# Editing a helical minibinder against a cyanovirin-N domain protein

A surface of strands and loops poses a mixed chemical problem: a binder must cover nonpolar side chains while replacing the water that neighbouring polar groups lose. Here the surface belongs to a cyanovirin-N domain-containing protein from *Cladorrhinum samala*, and the binder is a three-helix protein of 64 residues.

Target sequence: MKFTLATITLGLAALPEFASAAGNFLASCKDIYWINPNFLVATCKKKDGTWMKTRQDMNLCIGLIGDWILYAEDEGHAFYDLPWGVGGAELEGAVITTYGDLDRSSMSKLDLNTMVENRDGYMWCMGHRSAPYSGK

Starting binder: SSEEEMKKALEIIFKRIKKAEASGALGDPNNPTVKQANQLIENAIQYAKKHGMDDVVEVLKSLQ

In silico complex, binder last:
């Protein structure tokens, strides 16, 4: 199918406001879950309209400060050092939460929708492409 | 030490604010780079509060 300039312009105008190319995978991915310690799994829509289940190693995209502060960082390797004794990392929706103590009164949150992008069925973050995934 | 970890966090935060400023992104609170920086700032505030760094908490709040 060929796109004209008017078709491309209209399509861009109909999309949500674009502020950057990073993030927003929730717009076109579903069935999102976490495999401890470091894997994000989602089923993402390809350009041809079909769906692909895919898995991203989030060590490539997330860093760790002070044993519990998660932040977006290229090759941050956060989940090699995250202590499981205080609850580890938990995913709810697209938000990863970590805890700084056993009573869970200190917490860090990282919204993966600010950093994970769907490109043709693959999840991308920090320039790293996810892999097709067939497991549970 | 907690002081060294907070120094690392502050350095990262300021570098990202400078990058966002240089790219013109600071004026758009829905920009993913701005949202990521704000998430790190809020997490750093939680860390500073836990470790009694009240002056650092005030500096971090001023960046929001």
């Amino acid at each position: 199918m060929k796109f004209t300039l008017a078709t491309i312009t209209l399509g861009l105008a109909a999309l949500p406001e674009f502020a950057s190319a990073a993030g927003n995978f929730l717009a076109s991915c579903k069935d999102i879950y976490w495999i401890n310690p470091n894997f994000l799994v989602a089923t993402c829509k390809k350009k041809d309209g079909t769906w692909m289940k895919t898995r991203q190693d989030m060590n490539l995209c997330i860093g760790l400060i002070g044993d519990w502060i998660l932040y977006a960082e290229d090759e941050g390797h956060a989940f090699y050092d995250l202590p499981w004794g205080v609850g580890g990392a938990e995913l709810e929706g697209a938000v990863i939460t970590t805890y700084g103590d056993l009573d869970r009164s200190s917490m860090s949150k990282l919204d993966l929708n600010t950093m994970v992008e769907n490109r043709d069925g693959y999840m991308w973050c920090m320039g790293h492409r996810s892999a097709p995934y067939s497991g549970k | 030490s907690s002081e060294e970890e907070m120094k690392k966090a502050l350095e990262i935060i300021f570098k990202r604010i400078k990058k966002a400023e240089a790219s013109g992104a600071l004026g758009d609170p829905n920009n993913p780079t701005v949202k990521q920086a704000n998430q790190l700032i809020e997490n750093a505030i939680q860390y500073a509060k836990k470790h009694g760094m009240d002056d650092v908490v005030e500096v971090l709040k001023s960046l929001q």

All structures and outcomes are computed rather than measured, with each effect judged by comparing predicted interfaces. Each variant is made from the best design so far, called the reference, and compared with it.

## Asn43Phe

Asn43Phe is predicted to diminish binding greatly. In the reference, Asn43 on helix 2 hydrogen-bonds to target Ser108 and the backbone of target Leu70 and Lys109. The variant cannot be placed reliably on the target, so its contacts are unknown. A bulky ring lacking hydrogen-bonding groups plausibly fits this spot poorly.

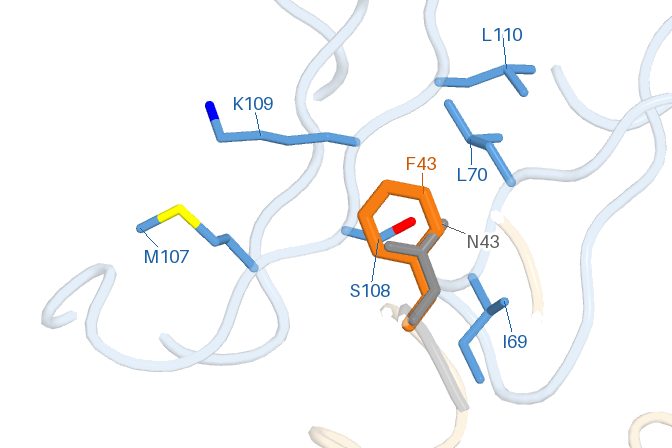
Asn43Phe laid onto the earlier pose near target Leu70, Ser108 and Lys109, with the old side chain gray, the new one orange and target residues blue. Throughout, dashed lines are the polar contacts of just the one model drawn; the text goes by what most predictions agree on, which may be fewer bonds.

## Pro32Asn

With Pro32Asn, the modelled interaction gets stronger. Proline, early in helix 2, rests against target Thr114. Asparagine keeps that contact and reaches target Ala21, hydrogen-bonding to its backbone as a proline side chain cannot. This gain appears to outweigh the lost hydrogen bond between binder Gln39 and target Thr114. The variant becomes the reference.

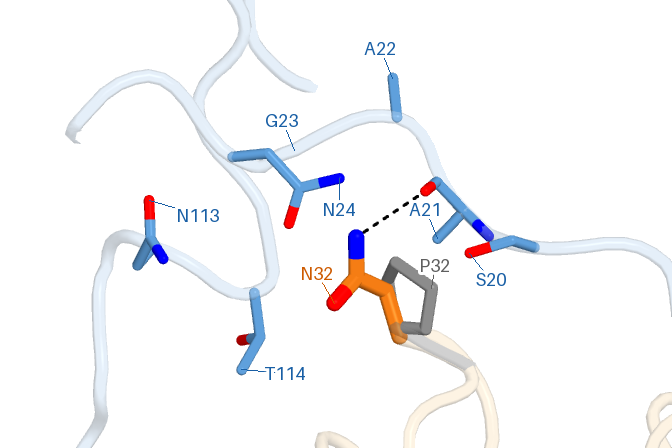
Pro32Asn near target Ala21 and Thr114, with the old binder laid onto the new pose.

## Arg16Glu/Glu21Lys

The Arg16Glu/Glu21Lys variant is predicted to bind more weakly. On helix 1, Arg16 hydrogen-bonds to the backbone of target Ala72 and forms a salt bridge with target Glu73; glutamate does neither. Binder position 21 has no lasting contact before or after. Charge reversal at 16 is the likelier cause, although the pair does not isolate it.

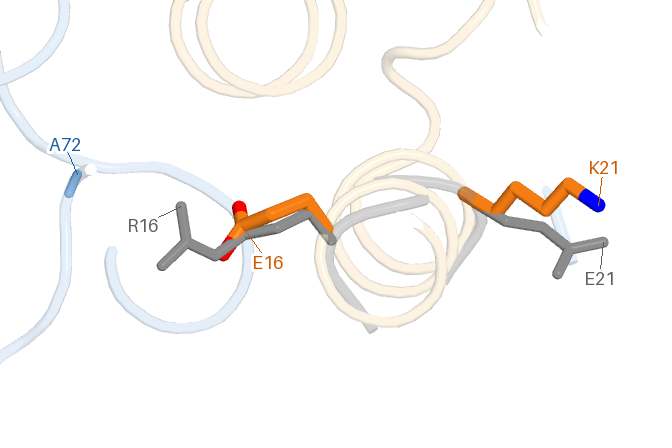
Arg16Glu/Glu21Lys with target Ala72, the old binder laid onto the new pose.

## Asn43Leu

Asn43Leu makes the modelled interaction much weaker. Leucine lies against target Ile69 and Ser108 but gives up the hydrogen bonds to target Ser108 and Lys109. Binder Lys50 also switches its hydrogen bond from target Gly100 to Ser106. Since leucine resembles asparagine in shape, the result suggests that polarity matters here.

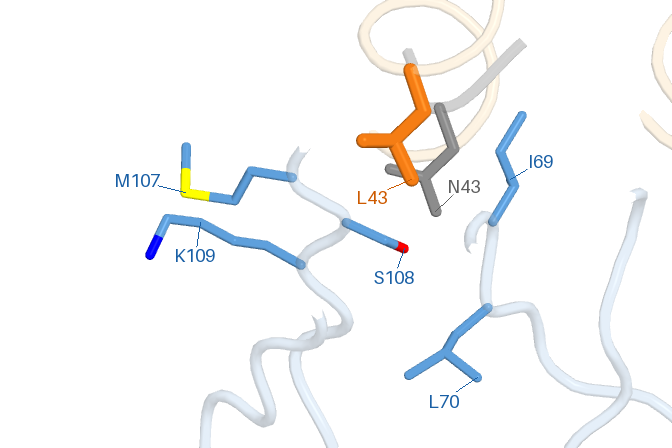
Asn43Leu beside target Ile69, Ser108 and Lys109.

## Asn43Lys

Predicted binding falls sharply with Asn43Lys. No dependable pose emerges to show what replaces asparagine's bonds to target Ser108 and Lys109. Polarity alone seems insufficient: lysine may be too long, or its positive charge unwelcome near target Lys109.

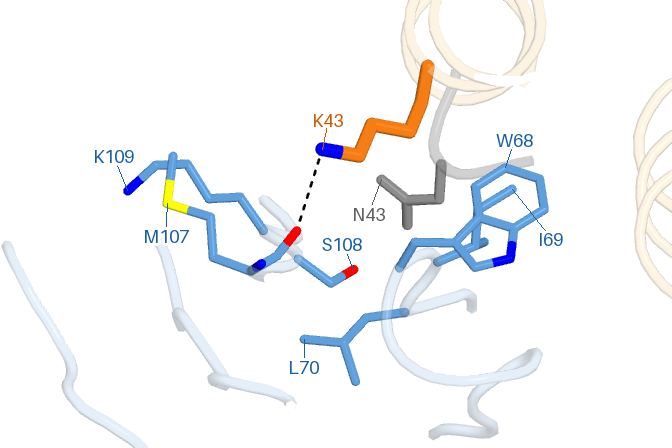
Asn43Lys with target Trp68, Ser108 and Lys109.

## Glu21Met

Glu21Met leaves predicted binding about the same. This helix 1 glutamate has no stable partner, whereas methionine touches target Leu12. Meanwhile, binder Gln39 loses its hydrogen bond to the backbone of target Asp111. The changes may offset each other, and the edit is not kept.

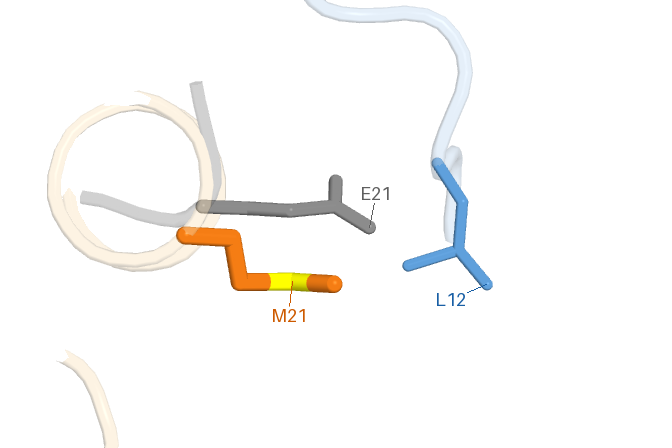
Glu21Met near target Leu12, with the old binder laid onto the new pose.

## Leu40Ile

Leu40Ile is predicted to diminish binding. Both isomers contact target Tyr71 from helix 2, but the binder shifts, bringing its Asn38 against target Met1 and its Gln64 into a backbone hydrogen bond with target Lys2. These added contacts do not explain the loss. Isoleucine branches nearer the backbone and may suit the helix less well.

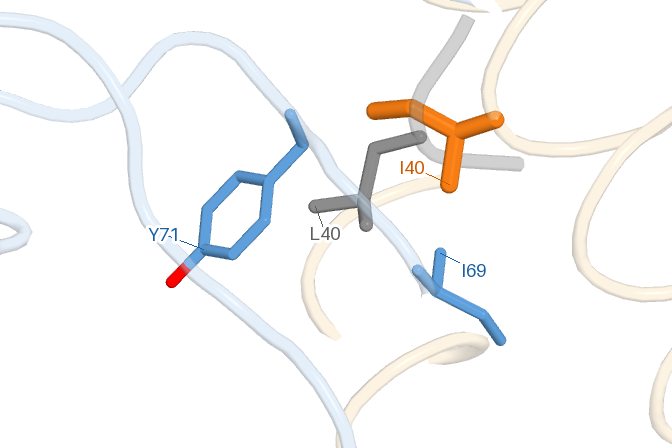
Leu40Ile beside target Ile69 and Tyr71.

## Leu10Lys

With Leu10Lys, the modelled interaction is essentially unchanged. Neither side chain engages the target consistently from this helix 1 position, which probably explains why a new charge matters so little. The reference keeps leucine.

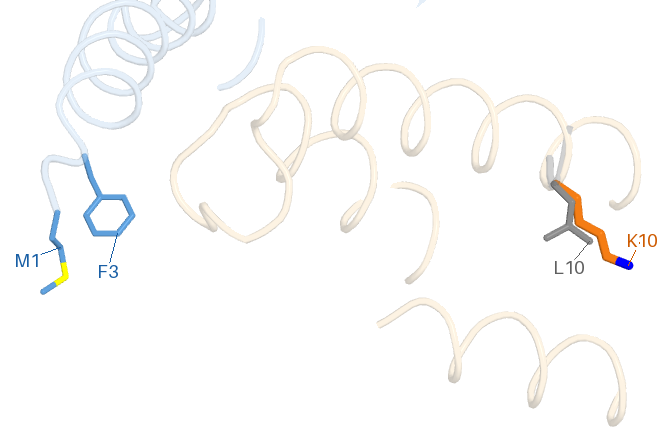
Leu10Lys with target Met1 and Phe3.

## Leu26Ala

Leu26Ala has little effect on predicted binding. This binder loop position holds no persistent target contact with either residue, so trimming it apparently costs the interface nothing. The edit is set aside.

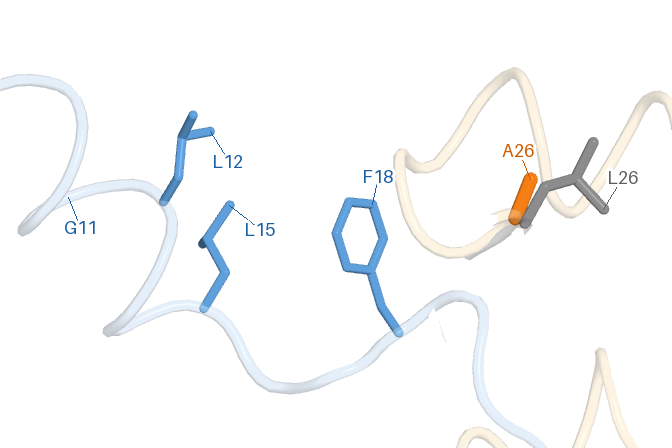
Leu26Ala with target Leu12, Leu15 and Phe18.

## Asn32Ala/Leu63Phe

Together, Asn32Ala/Leu63Phe weaken the modelled interaction. Alanine loses the hydrogen bond to target Ala21 and only grazes target Ala22 and Thr114. On helix 3, position 63 trades a glancing contact with target Ile8 for packing against target Met1. The pose moves, and binder Gln39 regains its bond to target Thr114. Losing the amide at 32 is a plausible cause, but either edit could contribute.

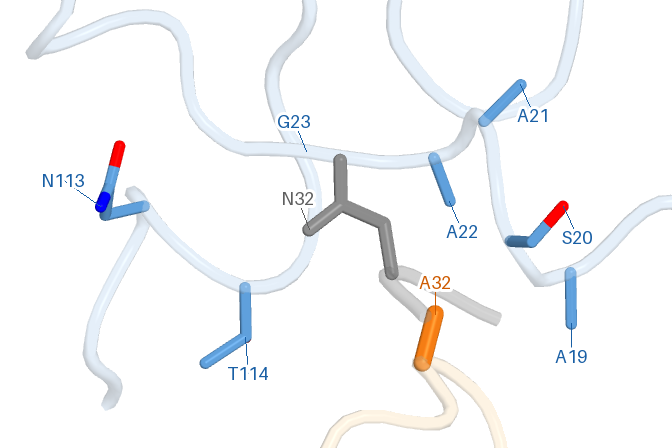
Asn32Ala near target Ala21, Ala22 and Thr114.

## Glu5Asp/Asn43Leu

The Glu5Asp/Asn43Leu variant is predicted to bind far more weakly. On helix 1, Glu5 touches target Gly66 and hydrogen-bonds to its backbone; in the shifted pose, Asp5 touches target Ile65 instead. Binder Leu43 again forfeits the bonds to target Ser108 and Lys109. Because Asn43Leu alone produces a large loss, this pair says little about Glu5Asp.

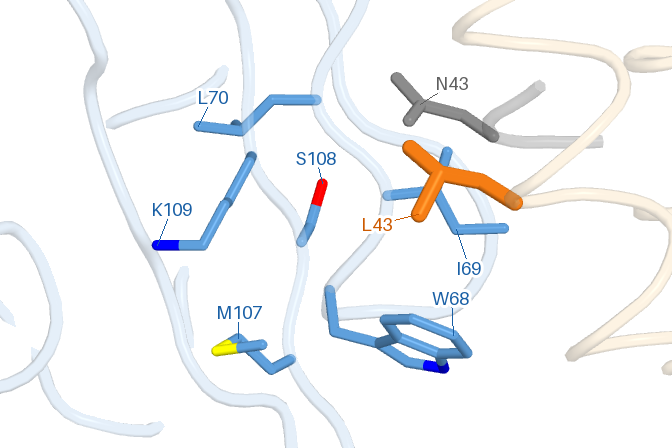
Asn43Leu among target Trp68, Ile69 and Ser108.

## Gln39Lys

Gln39Lys is predicted to diminish binding severely. From helix 2, glutamine lies against target Asp111 and hydrogen-bonds to its backbone. Lysine might seem a natural partner for aspartate, but a nearby opposite charge does not guarantee suitable geometry. The variant has no trustworthy pose, so the cause remains uncertain.

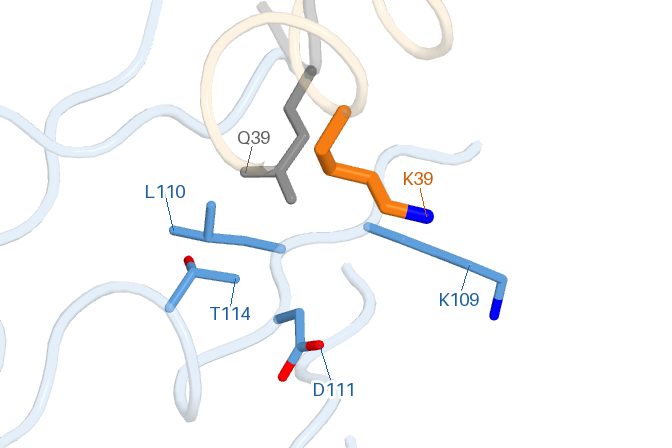
Gln39Lys with target Lys109, Asp111 and Thr114.

## Lys35Gln

Predicted binding holds roughly steady with Lys35Gln. Both residues lean on target Thr114 from helix 2, suggesting that this contact does not need a positive charge. Lysine stays in the reference.

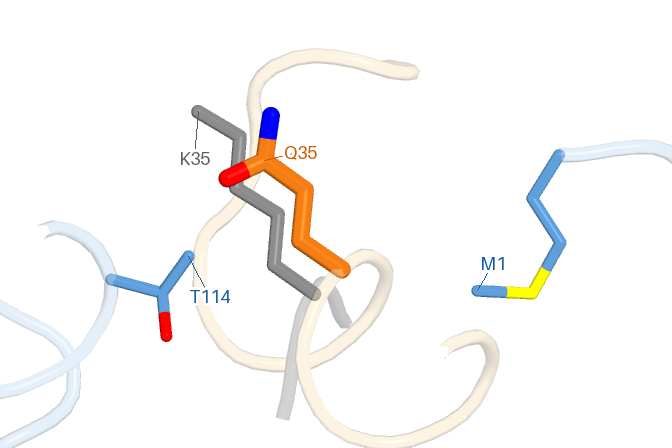
Lys35Gln near target Met1 and Thr114.

## Glu5Lys

The modelled interaction gets much weaker with Glu5Lys. Lysine still touches target Gly66 and gains a salt bridge with target Asp67, but loses the hydrogen bond to the glycine's backbone. Binder Lys50 also exchanges target Gly100 for Ser106. These contacts do not readily explain so large a loss, but they show that a new salt bridge need not improve a design.

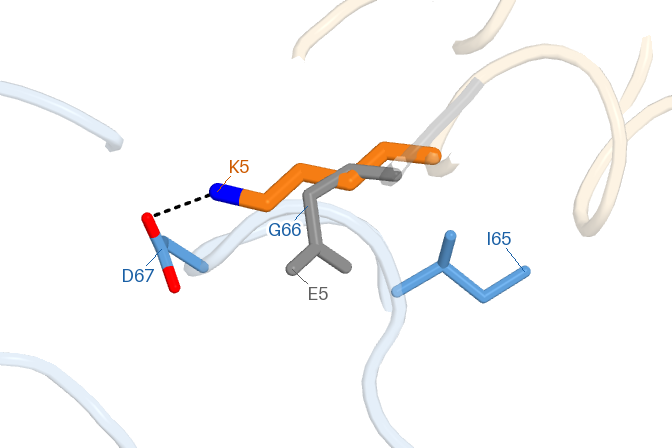
Glu5Lys beside target Ile65, Gly66 and Asp67.

## Lys35Pro

Lys35Pro is predicted to weaken binding. Proline only brushes target Thr114, where lysine made fuller contact. The binder shifts, its Arg16 meeting target Tyr71 and its Asn32 and Gln39 gaining hydrogen bonds to target Thr114. Since glutamine is tolerated here, proline's reduced packing or constrained backbone is a likelier cause than the lost charge.

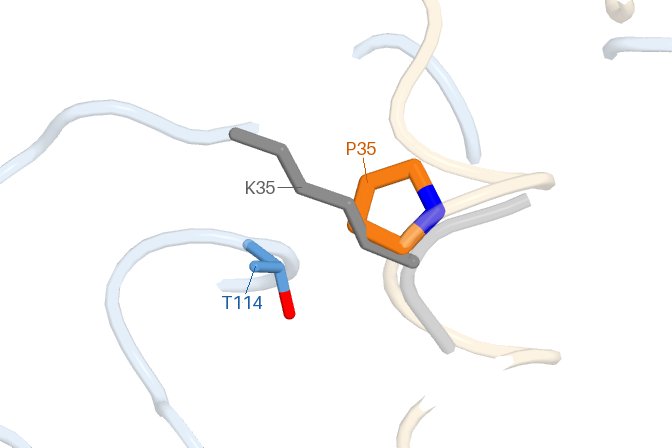
Lys35Pro beside target Thr114.

## Glu5Asp

On its own, Glu5Asp is predicted to boost binding. The shorter acid stays against target Gly66 without the backbone hydrogen bond, so that bond appears dispensable. As the pose adjusts, binder Arg16 meets target Tyr71 and binder Lys50 meets target Trp68. Shortening the side chain may let the helices settle against these aromatic rings. This variant becomes the reference.

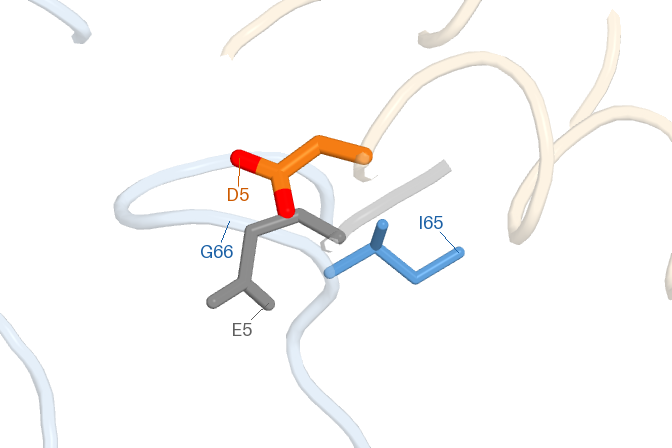
Glu5Asp beside target Ile65 and Gly66.

## Ser23Ala/Asn43Asp

The Ser23Ala/Asn43Asp variant is predicted to bind more tightly. Position 23 on helix 1 has no regular target contact in either form. In the current reference, binder Asn43 touches target Ser108 and bonds to the backbone of target Leu70 and Lys109. Aspartate gives up those backbone bonds, hydrogen-bonds to the serine and also contacts target Ile69.

The pose shifts, with new hydrogen bonds from binder Lys8 to target Tyr71 and from binder Asn32 to the backbone of target Ala22. Target Ile65 gains contact with binder Asp5 and loses binder Ala9 and Ile12. A compact carboxylate plausibly suits the serine hydroxyl, but neither edit is tested alone. Both enter the reference.

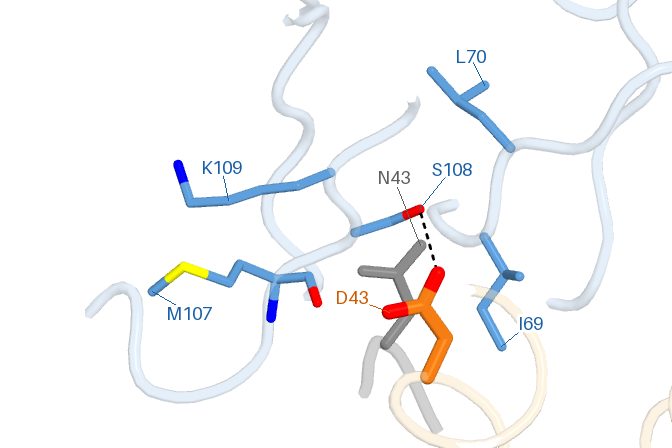
Asn43Asp among target Ile69, Leu70, Ser108 and Lys109.

## Asn32Leu/Asp43Asn

Asn32Leu/Asp43Asn makes the modelled interaction far weaker. Leucine touches target Ala21, Ala22 and Thr114 but cannot keep asparagine's hydrogen bonds to target Ala22 and Asn24. Binder Asn43 retains the bond to target Ser108 and regains one to target Lys109, while leaving target Ile69. In the altered pose, binder Arg16 pairs with target Glu73, but binder Lys8 loses its bond to target Tyr71. The loss cannot be assigned to either edit alone, and neither is kept.

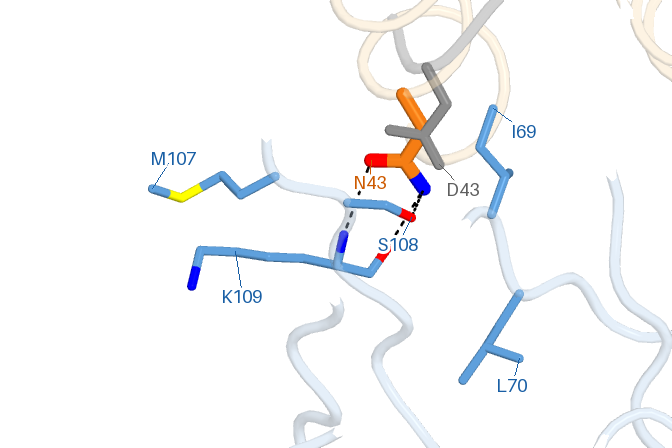
Asp43Asn near target Ile69, Ser108 and Lys109.

## The final design: Glu5Asp/Ser23Ala/Pro32Asn/Asn43Asp

The best design carries Glu5Asp/Ser23Ala/Pro32Asn/Asn43Asp. It is predicted to bind far more tightly than the starting binder, and its interface is modelled with confidence.

Final binder: SSEEDMKKALEIIFKRIKKAEAAGALGDPNNNTVKQANQLIEDAIQYAKKHGMDDVVEVLKSLQ

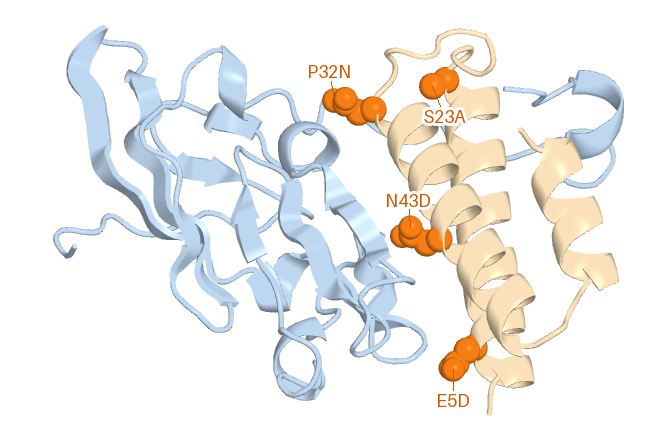
The final complex, with the target pale blue, the binder pale orange and side chains that differ from the start as orange spheres.

## What this target wants from a binder

The predictions favor an interface carried largely by helix 2. Binder position 43 suits a compact polar residue able to hydrogen-bond to target Ser108, with aspartate in the best design. Position 32 suits asparagine, which bonds to the target loop around Ala22 and Asn24. Between them, glutamine is preferred to lysine at 39 and leucine to isoleucine at 40, while 35 accepts lysine or glutamine. Binder Gln36, Gln46, Tyr47 and Lys50 extend the interface to target Thr114, Trp68 and Asp101, though no variant tests them.

On helix 1, the predictions favor a short acid at 5 beside target Ile65 and Gly66, and probably arginine at 16 for the backbone of target Ala72. The single edits at binder positions 10, 21 and 26 make little difference. The models argue against phenylalanine, leucine or lysine at 43, lysine at 5 or 39, proline at 35 and, less certainly, nonpolar side chains at 32.